# Fitting a minibinder to a Ligilactobacillus murinus pathogenicity island protein

A phenylalanine sits at the end of a helix in this pathogenicity island protein from Ligilactobacillus murinus, with leucines, isoleucines, tyrosines and acidic side chains nearby. That patch was the site for a 63-residue helical minibinder. All structures and effects here came from computation, and none from experiment.

Target sequence, possibly a single domain of the protein: MKKNQTREKIDEIKEIILDYLSYRHVMNFAEIELIFDLFGIDWQGDQIIGKTKQNIVFWQGWNKETTKAFYELFNDHKIFIIPTKKALPVYDEFEIKPLIPITHDPKAYYNDLHWLPSLILDEVSTGIK

Starting binder: PKRFIKSLMKRVGKYKDMSLEEFMKAIQKKLERLGFLYDLSPKELEKVKKEVRKEFKKFKKKQ

Folding the sequences together gives this model.
């Protein structure tokens, strides 16, 4: 019972993320949290989306279900994470940011966690201007 | 917004004991957030509200 409900919840989360992105084409992690709230998705937790060996964080604070849903979309090439300084003004608008040092170097290795501000797209080939 | 209405109506059971106006007031913040996130004009938002009212009335008739 619990595993079937978890799979169904993950699939619902994936559909909601993709539907919003298909309308907007560009979004950030803060927007996704607002979308979760709008659709009554329980999302809060302690998971990190990032490059663990480098201590680089794309986002943090999601639960296992929303994190898994996001990674499935990423691994299936349905969404793309694009590091860019242009993400910062957008996050300022939502007043939601990780409280850790910022980096703009996706290849750097750190001794402590650093946030790499990024946008999320449905097509990498078109890019962000 | 069609997906929002579908999602809302899937969870409408928690509002089963409310009147139409109590329901619309209870979801007012959700409607405001919807308009913000999808850049809806006031006219577009009123269309969504009208459809939500219609769907809630259908739900109440089935009870």

The binder's first helix lay across the target's Phe39, while its second ran past the target's Leu34, Ile35 and Leu38 toward Tyr20 and Tyr23. Each candidate carried one or more binder substitutions and was compared with the best design so far.

## The first helix and the target's Phe39

S7F, the first candidate, left predicted binding about the same and was not kept. The binder's Ser7 already touched the target's Phe39. Phenylalanine held that contact and reached the target's Glu12, but the binder's Arg3 lost touch with Phe39, perhaps offsetting any gain.

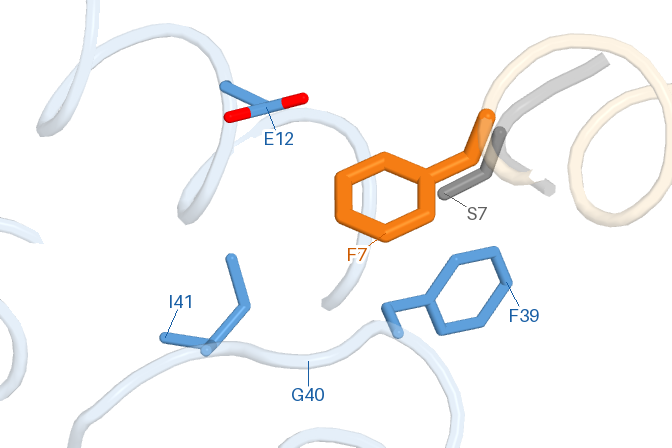
S7F near the target's Glu12 and Phe39, with the old side chain gray, the new one orange and target residues blue. Here and below, any dashes link polar atoms that lie close in one sampled model; some don't hold up in repeat predictions, and the text doesn't count them.

R3L was predicted to strengthen binding greatly, giving a new best design so far. Arginine had formed a salt bridge with the target's Glu15 and rested against Asp19 and Phe39. Leucine gave up the bridge but touched those same residues and added the target's Ile16, while the binder's Tyr38 gained a hydrogen bond to Asp19. Covering the nonpolar surface of Ile16 and Phe39 was apparently worth more than pairing charges.

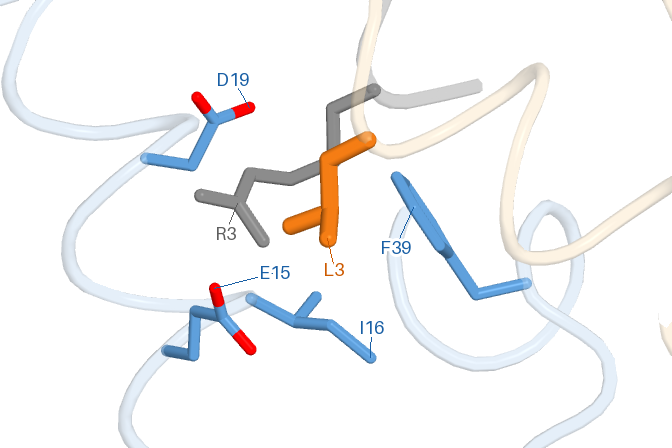
R3L among the target's Glu15, Ile16, Asp19 and Phe39.

With S7P, predicted binding weakened sharply. Proline added the target's Leu38 to serine's contact with Phe39, but the binder's Leu3 lost Glu15 and Ile16, and its Pro1 left the target's Tyr23. Proline cannot donate a helical backbone hydrogen bond, so it probably distorted the first helix.

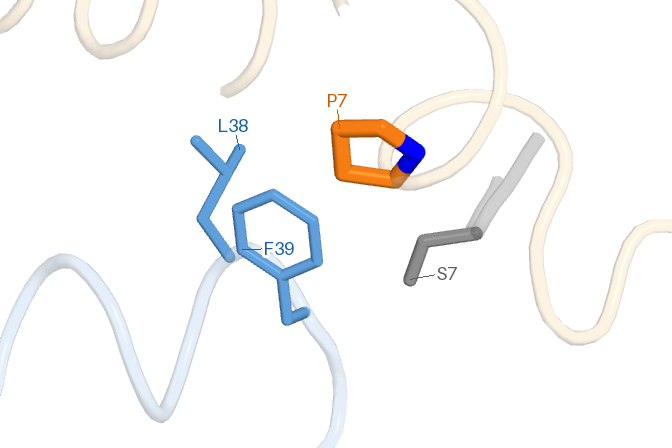
S7P near the target's Leu38 and Phe39, with the old binder laid onto the new pose.

## The second helix and the adjoining loop

L37V was predicted to weaken binding. The binder's Leu37 had lain against the target's Leu34 and Ile35, with a backbone hydrogen bond to Tyr20. Valine touched Tyr20 and Ile35 but lost both Leu34 and the bond. It is shorter and less comfortable in a helix, and either could have mattered.

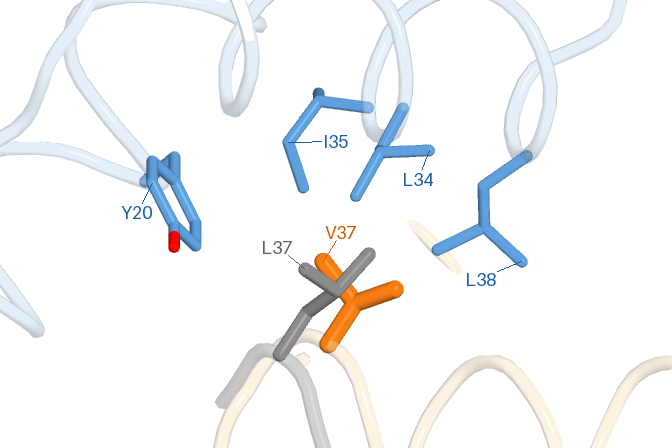
L37V beside the target's Tyr20, Leu34, Ile35 and Leu38.

The combination of L3H, L34R and L37H was predicted to weaken binding severely, and the model could no longer place the binder reliably. These binder leucines had covered nonpolar target residues, including Ile16, Ile35, Leu38 and Phe39. Polar replacements plausibly suited that surface poorly, though no single one could be blamed.

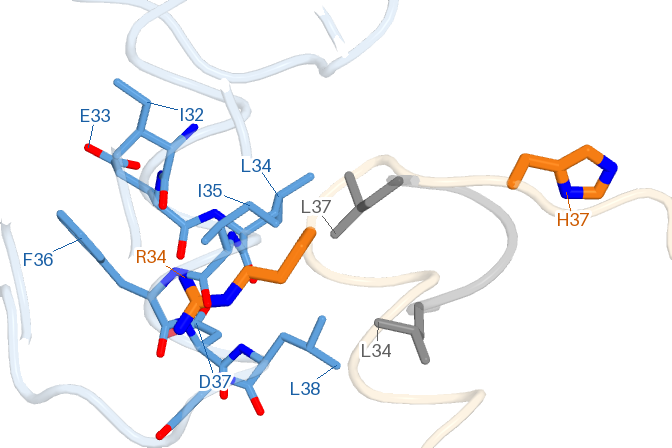
L37H and L34R near the target's Leu34, Ile35 and Leu38, with the variant laid onto the earlier design's pose.

F4L, L34A and Y38S together also brought a steep fall in predicted binding, with no trustworthy bound arrangement. The binder's Phe4 and Leu34 had met the target's Leu38, and its Tyr38 had nestled against Tyr20, Tyr23 and Ile35. Every replacement was smaller, which probably left too little to fill the interface.

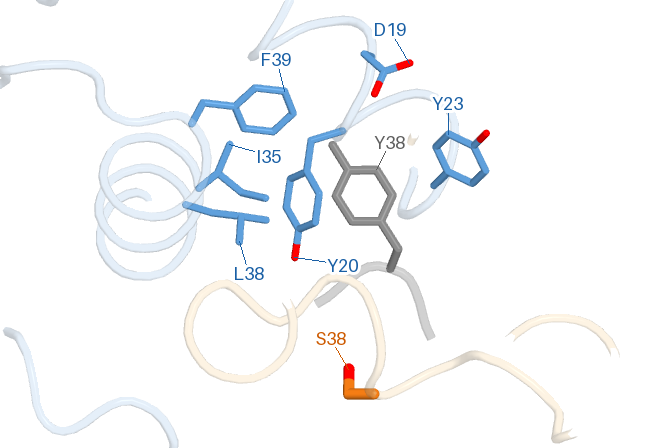
Y38S near the target's Asp19, Tyr20, Tyr23 and Ile35, with the variant laid onto the earlier design's pose.

D39Q was predicted to strengthen binding and was carried forward. In the loop after the second helix, the binder's Asp39 had initially formed a salt bridge with the target's Arg24, but by now only grazed it. Glutamine lay against Arg24 and hydrogen-bonded to it, perhaps helped by its longer reach.

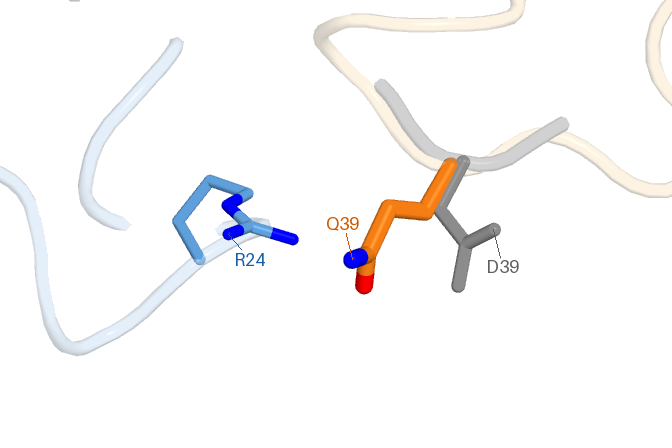
D39Q next to the target's Arg24.

## Across both contact helices

S7Y, L31F and R33L arrived together, were predicted to strengthen binding, and gave the next best design so far. The binder's Tyr7 retained serine's contact with the target's Phe39, reached Glu12 and hydrogen-bonded to Glu15, which phenylalanine could not have done. Its Leu33 settled against the target's Leu34 and Leu38, where arginine had only brushed Leu38. Position 31 made no lasting target contact before or after.

The binder's Lys6 and Arg11 also gained salt bridges with the target's Glu15 and Glu12, respectively, although Arg11 lost a backbone bond to Phe39. The benefit could not be assigned to any one substitution.

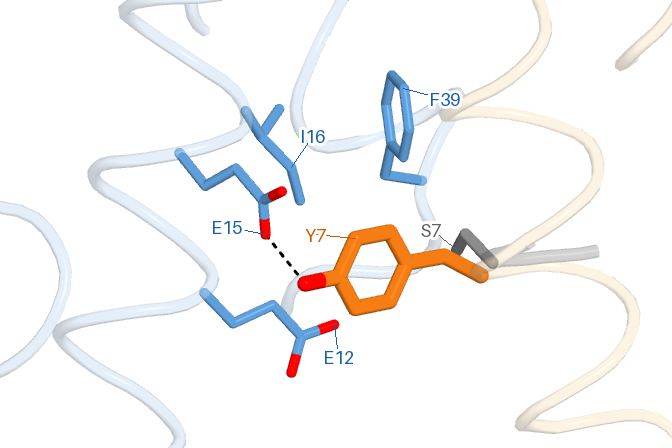
S7Y among the target's Glu12, Glu15, Ile16 and Phe39.

## Positions away from the target

F56Y made no appreciable difference to predicted binding and was set aside. Neither ring at this position in the binder's third helix engaged the target, so the added hydroxyl had no partner there.

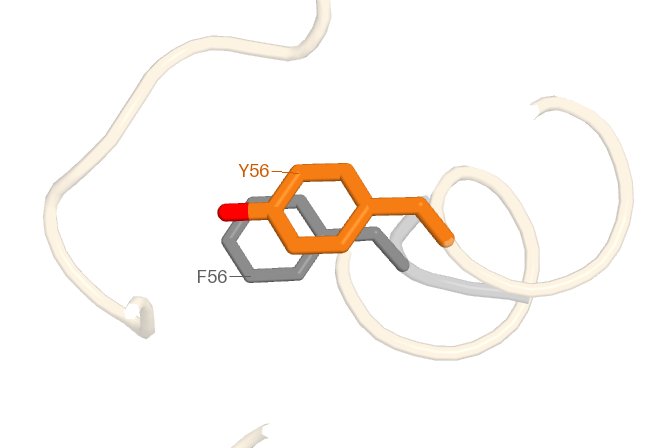
F56Y, with no target residue close enough to be drawn.

Predicted binding was similarly unmoved by G35A, which was also dropped. Alanine generally favors a helix more than glycine does, but neither held a contact with the target from this spot in the binder's second helix.

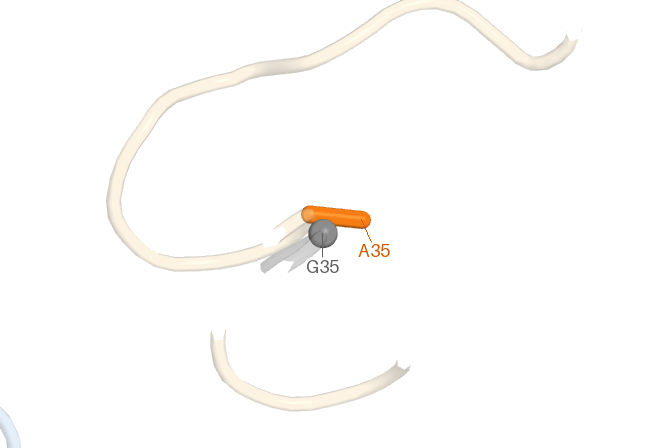
G35A, with no target residue near enough to show.

## The target's Leu38 and its nearby tyrosines

L33Y was predicted to weaken binding substantially. The binder's leucine had fitted against the target's Leu34 and Leu38, whereas tyrosine only skimmed Leu38. The binder's Lys30 gained contact with Leu38, evidently without compensating. A long, rigid ring seemed a poor match for a spot that accommodated leucine.

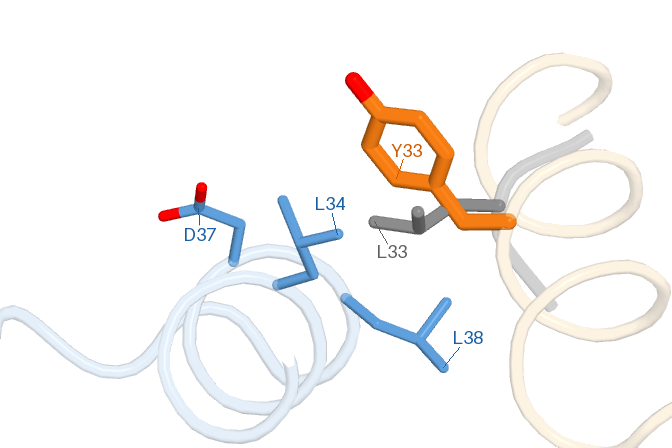
L33Y beside the target's Leu34, Asp37 and Leu38.

For Y38D, the prediction was much weaker binding, with the binder's placement uncertain. Its Tyr38 had contacted the target's Tyr20, Tyr23 and Ile35, hydrogen-bonded to Asp19, and made a backbone hydrogen bond with Tyr23. Aspartate removed the ring and would have brought negative charge near Asp19, both likely costs.

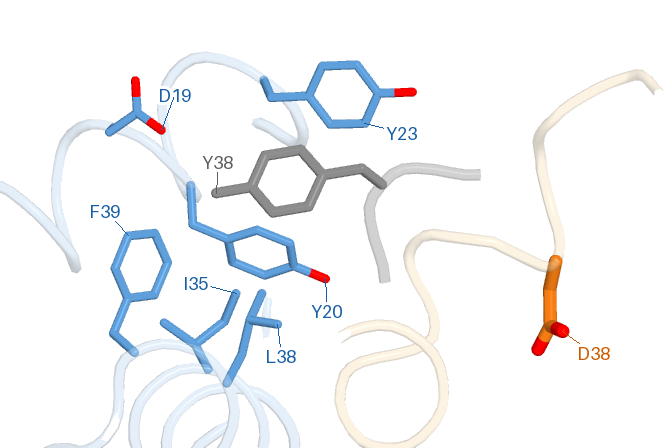
Y38D near the target's Asp19, Tyr20, Tyr23 and Ile35, with the variant laid onto the earlier design's pose.

## The first helix and the target's acidic edge

K6H left predicted binding essentially unchanged and was not adopted. The binder's Lys6 had formed a salt bridge with the target's Glu15, while histidine made no persistent contact. That bridge therefore appeared dispensable.

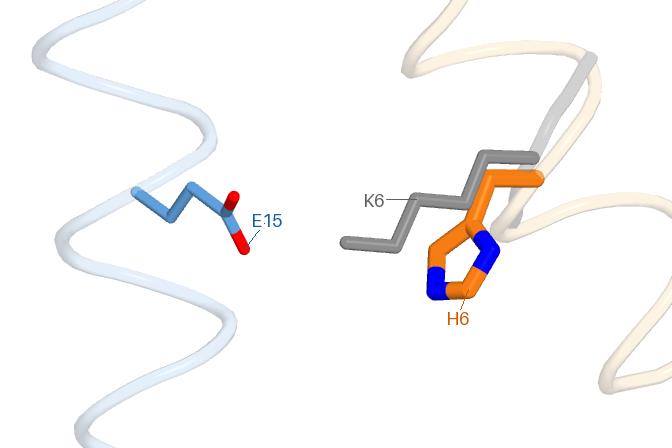
K6H near the target's Glu15.

L3A was predicted to weaken binding. Alanine still touched the target's Asp19 and Phe39 but lost leucine's contacts with Glu15 and Ile16, even as the binder's Tyr7 picked up Ile16. Together with the arginine result, this suggested that position 3 needed both nonpolar character and reach.

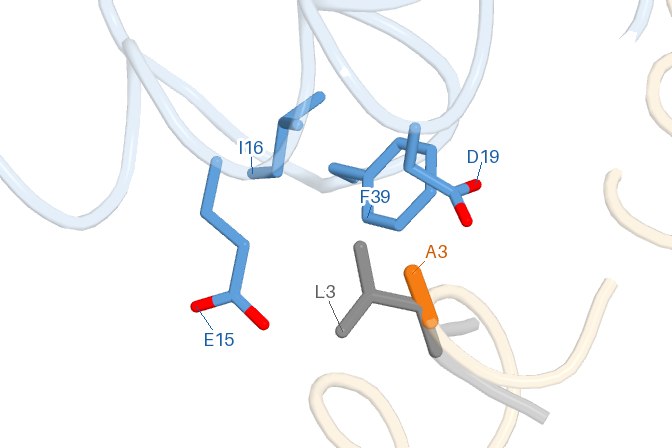
L3A among the target's Glu15, Ile16, Asp19 and Phe39.

A candidate combining K6R, K25Q and Q39G was predicted to bind about as well as the best design so far, which stayed in place. The binder's Arg6 preserved the salt bridge to the target's Glu15, and position 25 stayed clear of the target. Glycine lost glutamine's hydrogen bond to the target's Arg24, so that bond was either inessential or offset by the other substitutions.

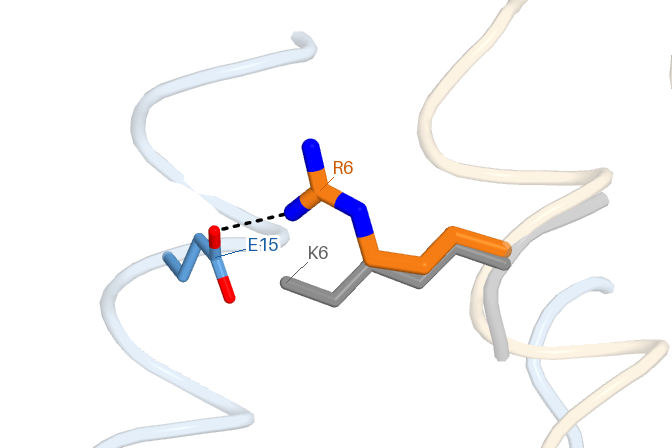
K6R next to the target's Glu15.

## The nonpolar center of the site

Weaker binding was predicted for F4Q. The binder's Phe4 had spanned the target's Leu38 and Phe39, but glutamine reached only Phe39. The neighboring Leu3 also lost the target's Ile16 and Phe39, suggesting that the ring had helped seat the first helix.

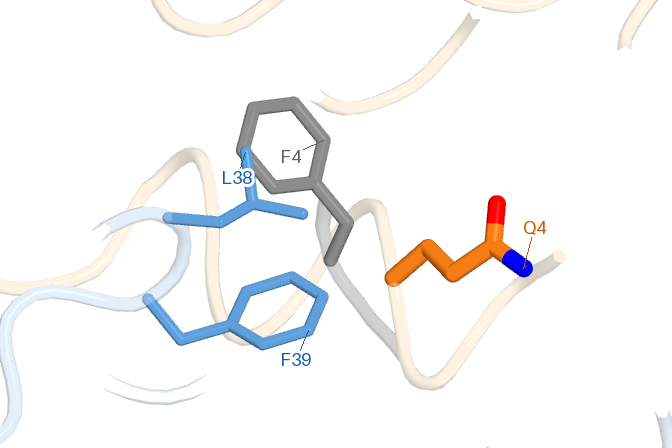
F4Q beside the target's Leu38 and Phe39.

L3K, L34I and Y38L jointly were predicted to weaken binding drastically, leaving no dependable model of the complex. Lysine put a charge where leucine had met the target's Ile16 and Phe39, and isoleucine reshaped the side chain facing its Leu38. Leucine at position 38 lacked the hydroxyl that had bonded to the target's Asp19. Their separate effects could not be untangled.

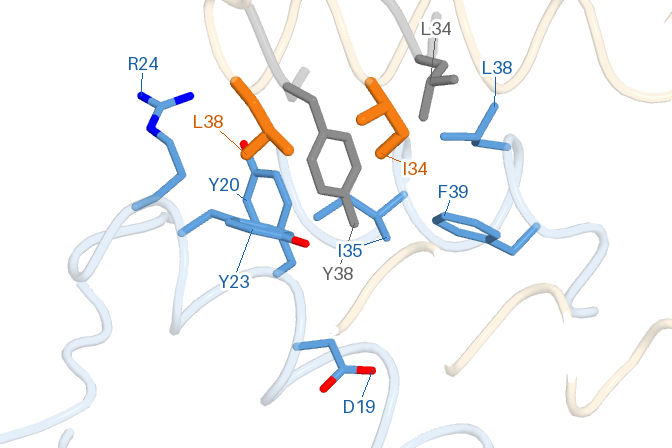
Y38L and L34I near the target's Asp19, Tyr20, Tyr23, Ile35 and Leu38.

L37Q caused a large predicted weakening of binding, and the binder's position became doubtful. Its Leu37 had sat against the target's Tyr20, Leu34 and Ile35. Glutamine is comparable in size but polar, so the result pointed to a need for a nonpolar side chain there.

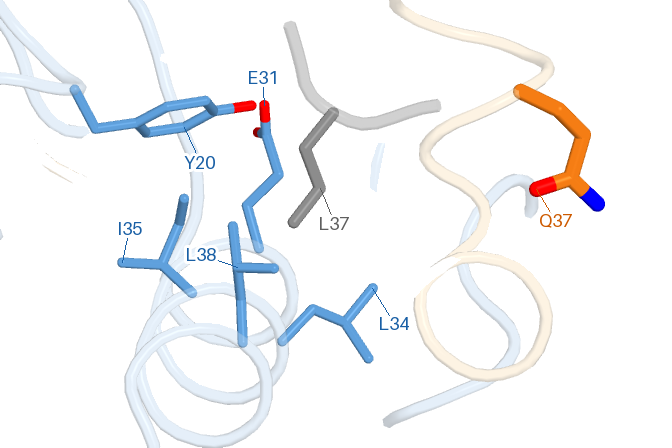
L37Q near the target's Tyr20, Glu31, Leu34 and Ile35, with the variant laid onto the earlier design's pose.

## The whole interface

The best design overall carried R3L, S7Y, L31F, R33L and D39Q. It was predicted to bind far more strongly than the starting binder, with a confidently modelled interface.

Final binder: PKLFIKYLMKRVGKYKDMSLEEFMKAIQKKFELLGFLYQLSPKELEKVKKEVRKEFKKFKKKQ

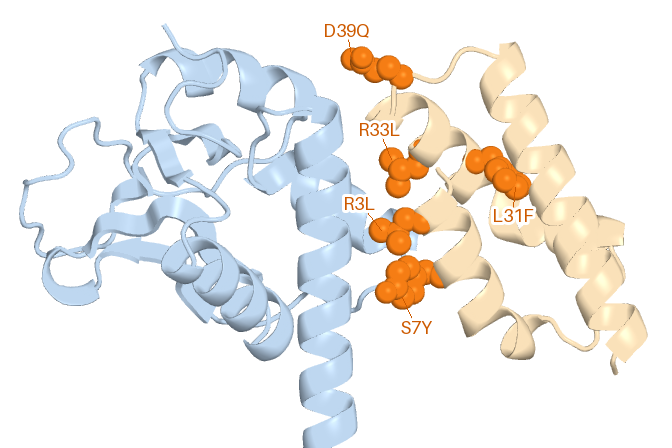
The final complex, with the target pale blue, the binder pale orange and side chains that differ from the start as orange spheres.

The predictions favored a well-filled nonpolar center. On the binder's first helix, that meant leucine at position 3 against the target's Ile16 and Phe39, and phenylalanine at 4 across Leu38 and Phe39. On the second, it meant leucines at 33 and 37 over the target's Leu34, Ile35 and Leu38, and tyrosine at 38 against Tyr20 and Tyr23, bonding to Asp19. The binder's Leu34 also faced the target's Leu38, but was never changed alone.

Around the edge, the favored design placed Tyr7 and basic side chains near the target's glutamates, and Gln39 by its Arg24, although individual polar contacts appeared more negotiable. The predictions argued against shrinking the central side chains or making them polar, against proline at binder position 7, and against tyrosine at 33.